An antibody Fv against a bacterial DUF2019 domain-containing protein

The binder covers a largely helical surface of a bacterial DUF2019 domain-containing protein, along with neighbouring loops and the C-terminal tail. The structures and outcomes here are all model predictions, and experiments might show different effects on binding.

Target sequence: MTIDEIKIAYRMHATAHGKATMTGDYKAANRSHDELVALVPVMRSFGEAGTAALRELTEDADEAVVCWSATHLLASDEGKALGALEPLARKPGPIGFNAKMVIQQWKKGELPLP

Starting Fv: VH: EVQLVESGGGLVQPGGSLRLSCAASGFDISTTYLHWVRQAPGKGLEWVARIAPSTGVTRYADSVKGRFTISADTSKNTAYLQMNSLRAEDTAVYYCSRQQLFFPYALDVWGQGTLVTVSS VL: DIQMTQSPSSLSASVGDRVTITCRASQDDILYVAWYQQKPGKAPKLLIYSDDILPSGVPSRFSGSRSGTDFTLTISSLQPEDFATYYCQQNDGDSVTFGQGTKVEIK

Structure prediction before any mutation:
Amino acid sequence: MTIDEIKIAYRMHATAHGKATMTGDYKAANRSHDELVALVPVMRSFGEAGTAALRELTEDADEAVVCWSATHLLASDEGKALGALEPLARKPGPIGFNAKMVIQQWKKGELPLP
Amino acid sequence: EVQLVESGGGLVQPGGSLRLSCAASGFDISTTYLHWVRQAPGKGLEWVARIAPSTGVTRYADSVKGRFTISADTSKNTAYLQMNSLRAEDTAVYYCSRQQLFFPYALDVWGQGTLVTVSS
Amino acid sequence: DIQMTQSPSSLSASVGDRVTITCRASQDDILYVAWYQQKPGKAPKLLIYSDDILPSGVPSRFSGSRSGTDFTLTISSLQPEDFATYYCQQNDGDSVTFGQGTKVEIK
């Protein structure tokens, strides 16, 4: 896969995860979760190009894409990642809760990243 | 198919030890949190412990601190609960459960449970 | 630690009745709660997450709501298969706390 194909797949799965989460589609959410987690080692194998792809995704219009990509960016660019997560953490609903818990678990050193 | 299977339960005398296992399939435990939750006969659910296998960080309920140790072996995709200095009040069905990082941030997959009986 | 006080501990109701179960959190923090259904001899099953969202496959007669520190599970028209024990749960990142459980018996 090229880095551009990976970004497209990542955005697609993050969007699908966000929609499934809001509608309670548990099986679809889990499938999208697994696809996103599987993309992280692939993006990491691209080195800085993979990190740059995550940074770009943190600026997406879809808040689910921002939440997922910022979470996976934490280890490589904490400042950019937290800058994207903190506004989300103030929002109600599942995405806001996920962002709050990601920030909390990251600061405690307890966040299970791929 | 996502699955958790507990094993290692049995009858033990007070002061004894047991080691429980939670074998995971269909997902990688290193990307999740794993929990032990117990239920004494006729009683409610009681959280026991959590591990983040990728970091090794653990959390325990006060009732088991110093006596129980949760651990994980990511190469075997398995978590463990070492229970020492067992007491009658530790008698329960012990469930293993998964918490994904994101959705639903709840215990979404449960094993069938394994019975631990602490009795003279 | 956040405590979850659940009531009632048990109830009996007829098929078709509206059933309400309440949990109260000990702190006025921003928390999600989840609800679990447990049938005899079975492991608990996730019934509601994020206060009020139903996983697919959970019947629409179940609903959740929040008012301040009070969280409510409602069964709008009780069915025979809803005989079970229900638990609320919170997770604050350090520990998990369950309510004491509510056993629902069908008359």

Numbering runs sequentially along each chain, without an antibody numbering scheme. Binder residues are marked heavy-chain or light-chain, and unmarked residues belong to the target. Each trial is built on and compared with the reference, the best design so far, which is initially the starting Fv.

1. What does heavy-chain p.Arg59Asn + p.Tyr105Trp do? Heavy-chain Arg59 forms a salt bridge with Glu110 but lies near the like-charged Lys108, while heavy-chain Tyr105 packs against Phe97 and Met101. The variant ranks lower and is dropped. The tryptophan keeps that packing and hydrogen-bonds to Asn98, but the asparagine hardly reaches Glu110. Light-chain Asp94 now lies near that glutamate, and heavy-chain Gln100 loses its hydrogen bond to His33. Poorer charge pairing may outweigh the new bond.

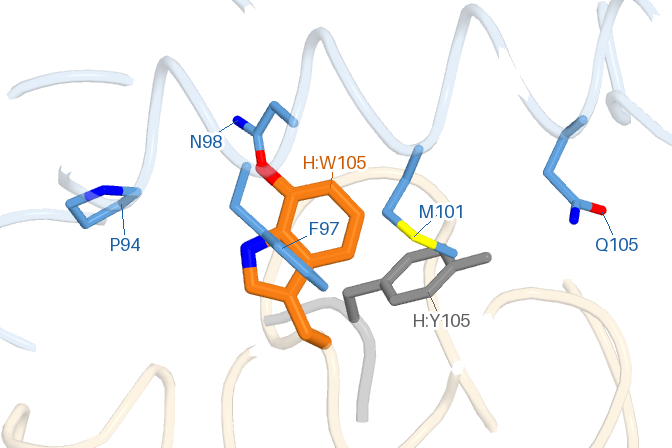
Heavy-chain p.Tyr105Trp beside Phe97, Asn98 and Met101, with the old side chain gray, the new one orange and target residues blue. Each close-up shows one of several predicted models, with close polar atoms joined by dashes; the text counts only contacts that most of the models share.

2. How does light-chain p.Pro55Lys + p.Gly93Ala fare? The proline rests on Tyr26, and the glycine's backbone hydrogen-bonds to Gln105. This pair is predicted to bind more weakly and is set aside. Both contacts survive, and the alanine adds packing on Met101 and Gln104. However, heavy-chain Phe102 cedes His17 and Asn98 to heavy-chain Phe103, and heavy-chain Thr31 leaves Val37, suggesting a less favorable seating.

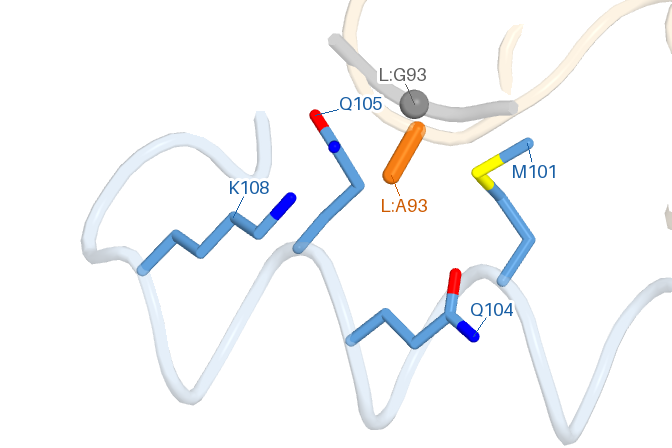
Light-chain p.Gly93Ala with Met101, Gln104, Gln105 and Lys108.

3. What follows from heavy-chain p.Tyr33Leu + p.Phe102Tyr with light-chain p.Tyr49Phe? Heavy-chain Tyr33 hydrogen-bonds to Gln105 and packs on it and Pro112. Heavy-chain Phe102, in CDR-H3, sits among His17, Cys67, Trp68, Thr71, Asn98 and Val102, and light-chain Tyr49 hydrogen-bonds to the Thr21 backbone and touches Gly24. The design ranks far lower and is discarded. The leucine and new phenylalanine cannot make those side-chain bonds and only graze the target. Heavy-chain Tyr102 bonds to the Pro112 backbone but leaves His17, Cys67 and Asn98. Any of these losses could contribute.

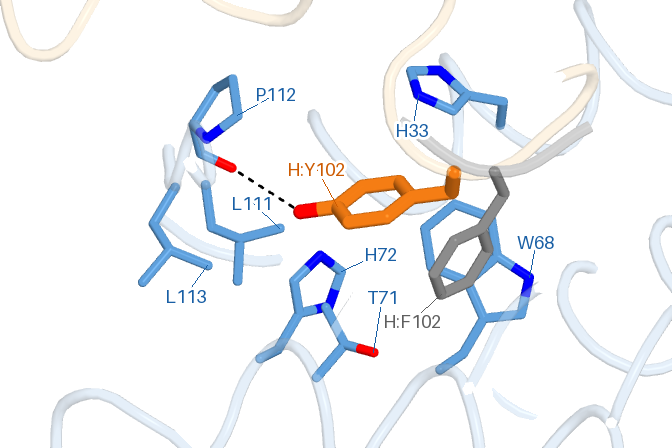
Heavy-chain p.Phe102Tyr with Trp68, Thr71 and Pro112.

4. Does light-chain p.Ser56Leu matter? The serine shares a backbone-to-backbone hydrogen bond with Gly24. The ranking is essentially unchanged, so the reference stays. Leucine keeps the bond, which needs no particular side chain, and its added packing on Asp25 apparently counts for little.

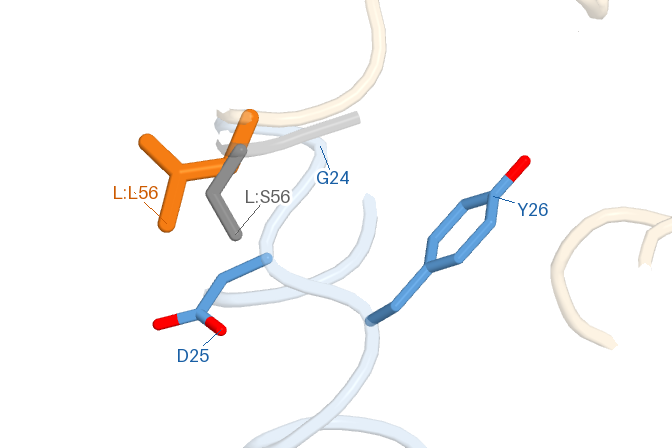
Light-chain p.Ser56Leu beside Gly24, Asp25 and Tyr26.

5. What happens with heavy-chain p.Phe102Met and light-chain p.Pro55Leu? The phenylalanine occupies the pocket around Trp68, and the proline touches Tyr26. The pair is predicted to bind more tightly and becomes the reference. Methionine packs on Cys67, Trp68, Asn98 and Val102 and adds a backbone hydrogen bond to Asn98. Leucine stays on Tyr26, while light-chain Tyr49 and Ile53 gain packing on Thr21 and Met22, respectively. A flexible nonpolar chain may suit the pocket, though either mutation could be responsible.

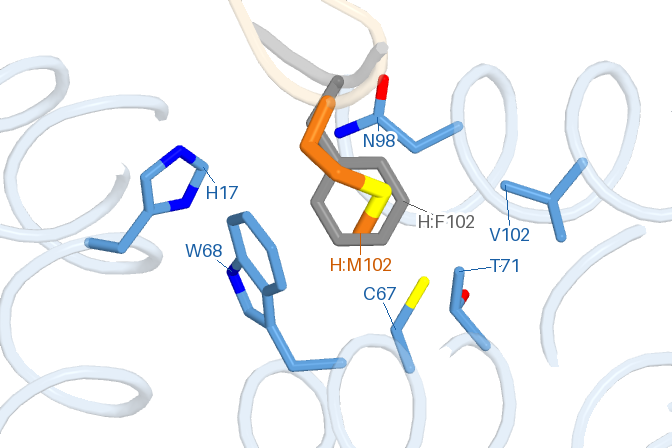
Heavy-chain p.Phe102Met among His17, Cys67, Trp68, Thr71, Asn98 and Val102.

6. Where does heavy-chain p.Thr31Ala + p.Tyr33Gly + p.Gln100His lead? The threonine now only brushes the target, the tyrosine holds Gln105 and Pro112, and the glutamine hydrogen-bonds to Asn30 and His33. The result ranks much lower and is not kept. Alanine packs on Val37, but glycine makes no lasting contact, and histidine touches Asn30 and His33 without bonding. Heavy-chain Arg50 also loses a hydrogen bond to Gln105. Removing the tyrosine ring and these polar links probably explains much of the drop.

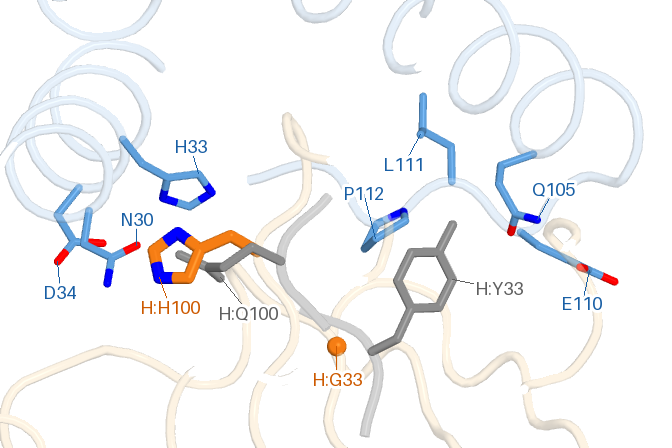
Heavy-chain p.Tyr33Gly + p.Gln100His with Asn30, His33, Gln105 and Pro112.

7. What comes of heavy-chain p.Thr55His + p.Val57Tyr with light-chain p.Ile53Thr? The threonine skims the tail around Glu110, the valine packs on Glu110, and the isoleucine lies against Met22 and Pro94. This design is predicted to bind far more weakly and is abandoned. Histidine remains peripheral, tyrosine covers Gly109 and Glu110, and light-chain Thr53 scarcely touches the target. Lost nonpolar packing or extra bulk beside the tail could be responsible.

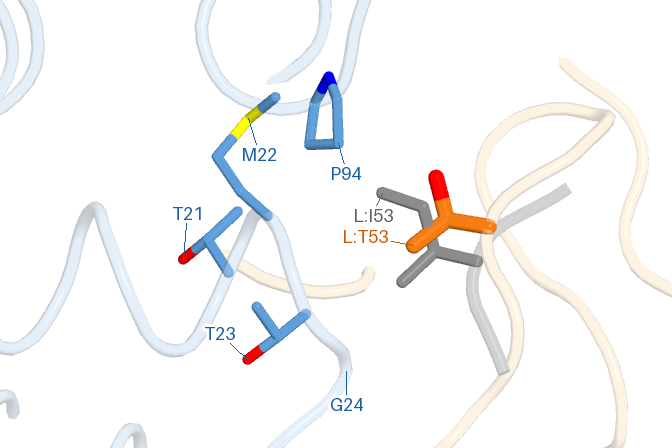
Light-chain p.Ile53Thr near Thr21, Met22, Gly24 and Pro94.

8. How does heavy-chain p.Val57Ala compare? The valine, in CDR-H2, packs on Glu110. Alanine ranks higher and joins the reference. It touches the same residue, so the contacts alone do not explain the gain. A small side chain may leave more room for the glutamate, which would also fit the result with tyrosine in trial 7.

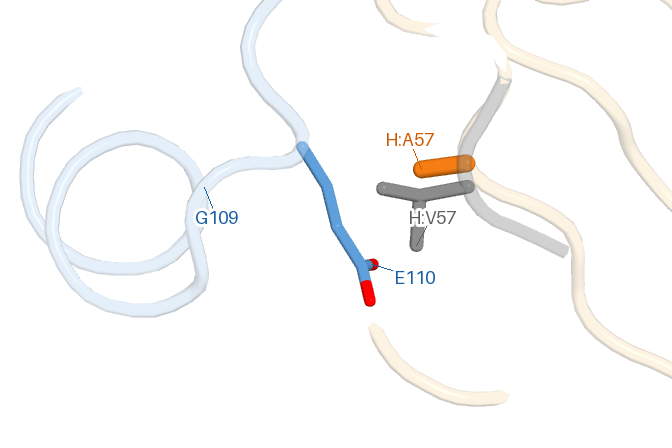
Heavy-chain p.Val57Ala beside Gly109 and Glu110.

9. What is the effect of heavy-chain p.Gln100Ile? In this reference the glutamine hydrogen-bonds to Asn30. The variant ranks about level and is not adopted. Isoleucine gives up the bond and packs on His33, while heavy-chain Phe103 loses touch with Ala29. The gain and losses may roughly cancel.

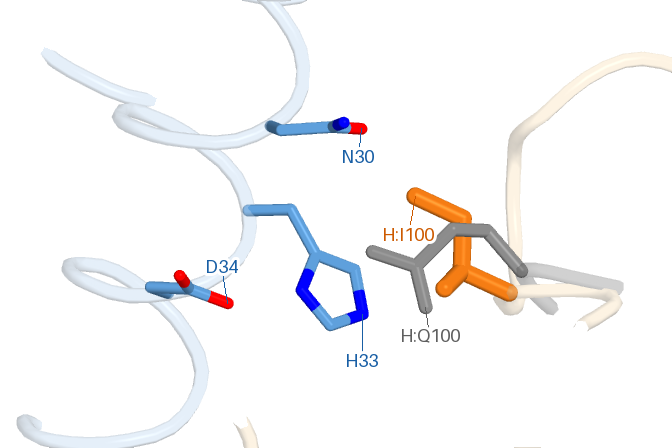
Heavy-chain p.Gln100Ile with Asn30, His33 and Asp34.

10. What about heavy-chain p.Tyr105Phe with light-chain p.Tyr32Leu + p.Gly93Asp? Both tyrosines pack on Phe97, the heavy-chain one also on Met101, and the glycine's backbone bonds to Gln105. Predicted to bind more weakly, the combination is dropped. Phe97 stays covered, but the phenylalanine misses Met101. Aspartate keeps the backbone bond, touches Gln104 and forms a salt bridge with Lys108, yet light-chain Asp92 loses its backbone bond to Gln104. Together with trial 2, this hints that CDR-L3 sits best with glycine here.

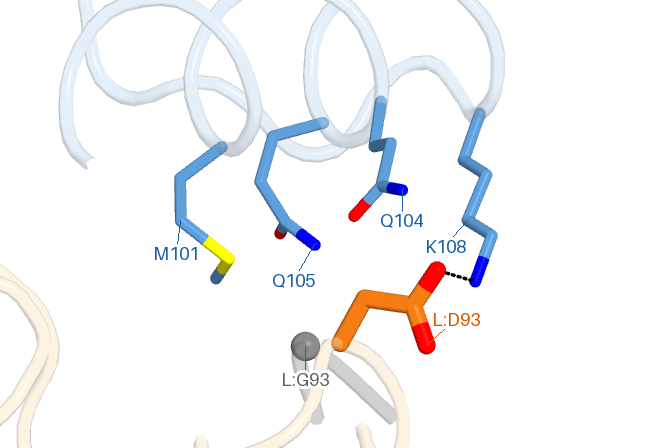
Light-chain p.Gly93Asp with Met101, Gln104, Gln105 and Lys108.

11. How does the interface respond to heavy-chain p.Tyr33Glu + p.Phe103Trp + p.Tyr105His? Heavy-chain Tyr33 holds Gln105, Pro112 and the Glu110 backbone. The phenylalanine packs on Thr21, Tyr26 and Ala29, and the other tyrosine on Phe97 and Met101. The variant ranks far lower and is discarded. Tryptophan trades Tyr26 and Ala29 for His17, Trp68, Pro94 and Asn98 and hydrogen-bonds to Thr21. Histidine bonds to Asn98 but leaves Phe97. The glutamate finds no stable partner, and heavy-chain Arg50 loses its bond to Gln105. Replacing a well-packed ring with an acid near Glu110 is a plausible cause.

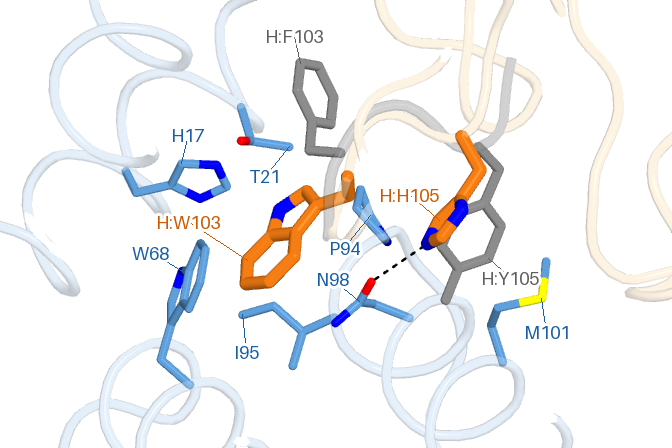
Heavy-chain p.Phe103Trp + p.Tyr105His with His17, Thr21, Trp68, Pro94, Asn98 and Met101.

12. What does light-chain p.Leu31Tyr + p.Tyr32Gly + p.Ile53Leu change? The leucine grazes Phe97 and Met101, the tyrosine packs on Phe97, and the isoleucine on Pro94. The ranking hardly moves, and the reference stands. Glycine nearly loses Phe97, but the new tyrosine reaches Lys100, the new leucine covers Met22 and Pro94, and heavy-chain Arg98 bonds to Asn30. These gains may offset the missing ring.

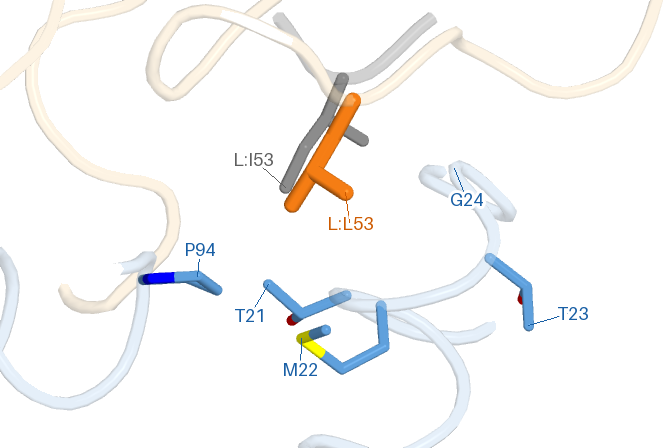
Light-chain p.Ile53Leu near Thr21, Met22 and Pro94.

13. How does heavy-chain p.Ala52Val + p.Gln100Arg + p.Tyr105Ile perform? The alanine just brushes Glu110, the glutamine bonds to Asn30, and the tyrosine packs on Phe97 and Met101. This set is predicted to bind more tightly and becomes the reference. Valine packs on Glu110 and Pro112, and isoleucine keeps only Phe97. Arginine hydrogen-bonds to Asn30 and His33 and forms a salt bridge with Asp34. Heavy-chain Thr55 gains a bond to the Gly109 backbone and heavy-chain Leu101 one to His33, while bonds to Gln105 and Asn98 from heavy-chain Arg50 and Met102 disappear. Charge pairing and closer packing on the tail are likely contributors, but neither is tested alone.

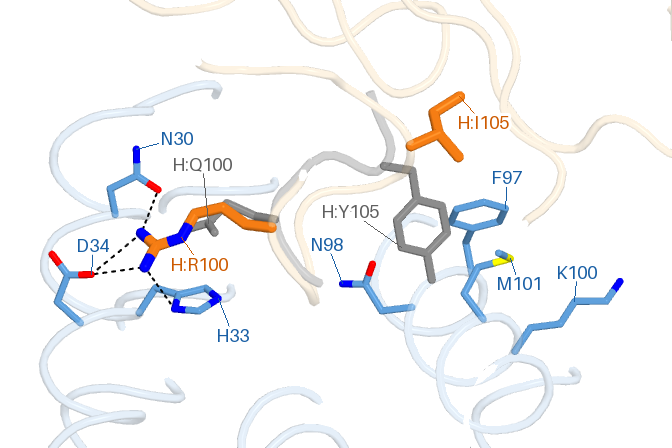
Heavy-chain p.Gln100Arg + p.Tyr105Ile with Asn30, His33, Asp34, Phe97 and Met101.

14. What results from light-chain p.Tyr49Arg + p.Ser50Tyr + p.Ser56Gly? The tyrosine bonds to the Thr21 backbone and packs on Thr21 and Gly24. Light-chain Ser50 skims Pro94, and light-chain Ser56 has its backbone bond with Gly24. The design ranks about the same and is not carried forward. Arginine makes little contact, but the new tyrosine packs on Thr21 and Pro94 and bonds to Asn98, perhaps compensating for the old one. Glycine preserves the backbone bond.

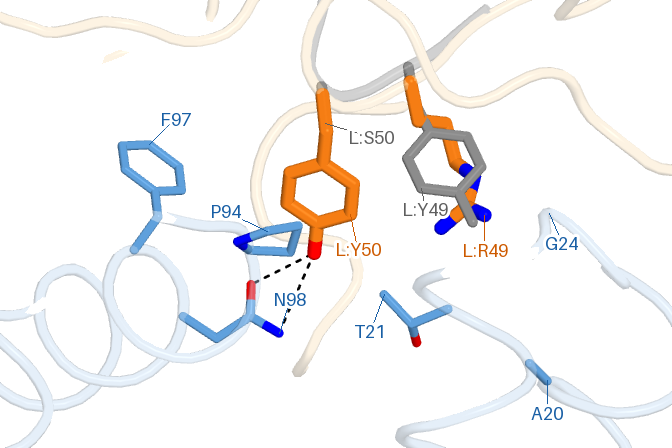
Light-chain p.Tyr49Arg + p.Ser50Tyr with Thr21, Gly24, Pro94 and Asn98.

15. Does heavy-chain p.Ser30Gly make a difference? The serine is only marginally in contact with Pro112 and Leu113. Predicted binding is practically unchanged, and the reference stays. Glycine is equally peripheral, so there is probably little to gain or lose.

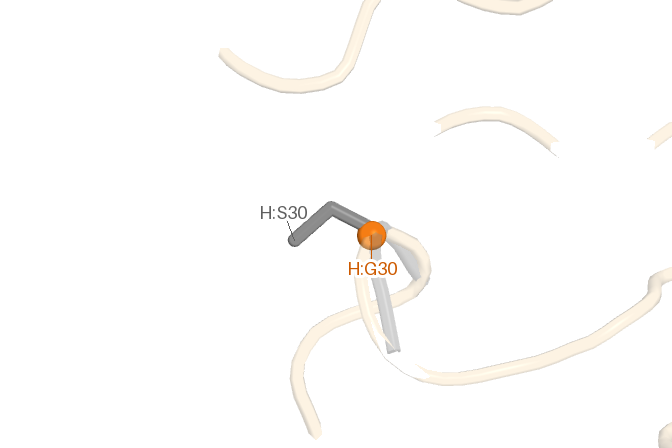
Heavy-chain p.Ser30Gly, with no target residue close enough to be drawn.

The best design overall comes from trial 13. It carries heavy-chain p.Ala52Val + p.Val57Ala + p.Gln100Arg + p.Phe102Met + p.Tyr105Ile and light-chain p.Pro55Leu. It ranks far higher than the starting Fv, and its interface is predicted with confidence.

Final Fv: VH: EVQLVESGGGLVQPGGSLRLSCAASGFDISTTYLHWVRQAPGKGLEWVARIVPSTGATRYADSVKGRFTISADTSKNTAYLQMNSLRAEDTAVYYCSRQRLMFPIALDVWGQGTLVTVSS VL: DIQMTQSPSSLSASVGDRVTITCRASQDDILYVAWYQQKPGKAPKLLIYSDDILLSGVPSRFSGSRSGTDFTLTISSLQPEDFATYYCQQNDGDSVTFGQGTKVEIK

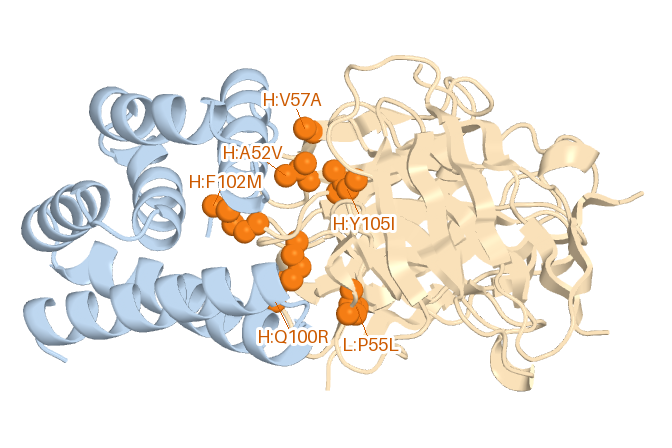
The whole final complex, with the target pale blue, the binder pale orange and side chains that differ from the start as orange spheres.

The predictions favor a CDR-H3 with methionine at heavy-chain 102 in the Trp68 pocket, arginine at heavy-chain 100 facing Asn30, His33 and Asp34, and a nonpolar side chain at heavy-chain 105 on Phe97. Along the tail, they favor tyrosine at heavy-chain 33 against Gln105 and Pro112, heavy-chain Arg50 and Arg59 paired with Glu110, valine at heavy-chain 52 and alanine at heavy-chain 57. The light chain supplies nonpolar packing on Met22 and Tyr26 from positions 53 and 55, backbone bonds to Gln104 and Gln105 from positions 92 and 93, and an aspartate at 94 for Lys108. Side chains at heavy-chain 30 and light-chain 56 appear to matter little.

Only the alanine's benefit is shown in isolation, so the other preferences are inferences. With that caution, the predictions argue most strongly against replacing heavy-chain Tyr33, since every design lacking it ranks far lower. They also discourage bulk at heavy-chain 57, a side chain at light-chain 93, and giving up the salt bridge from heavy-chain Arg59 to Glu110.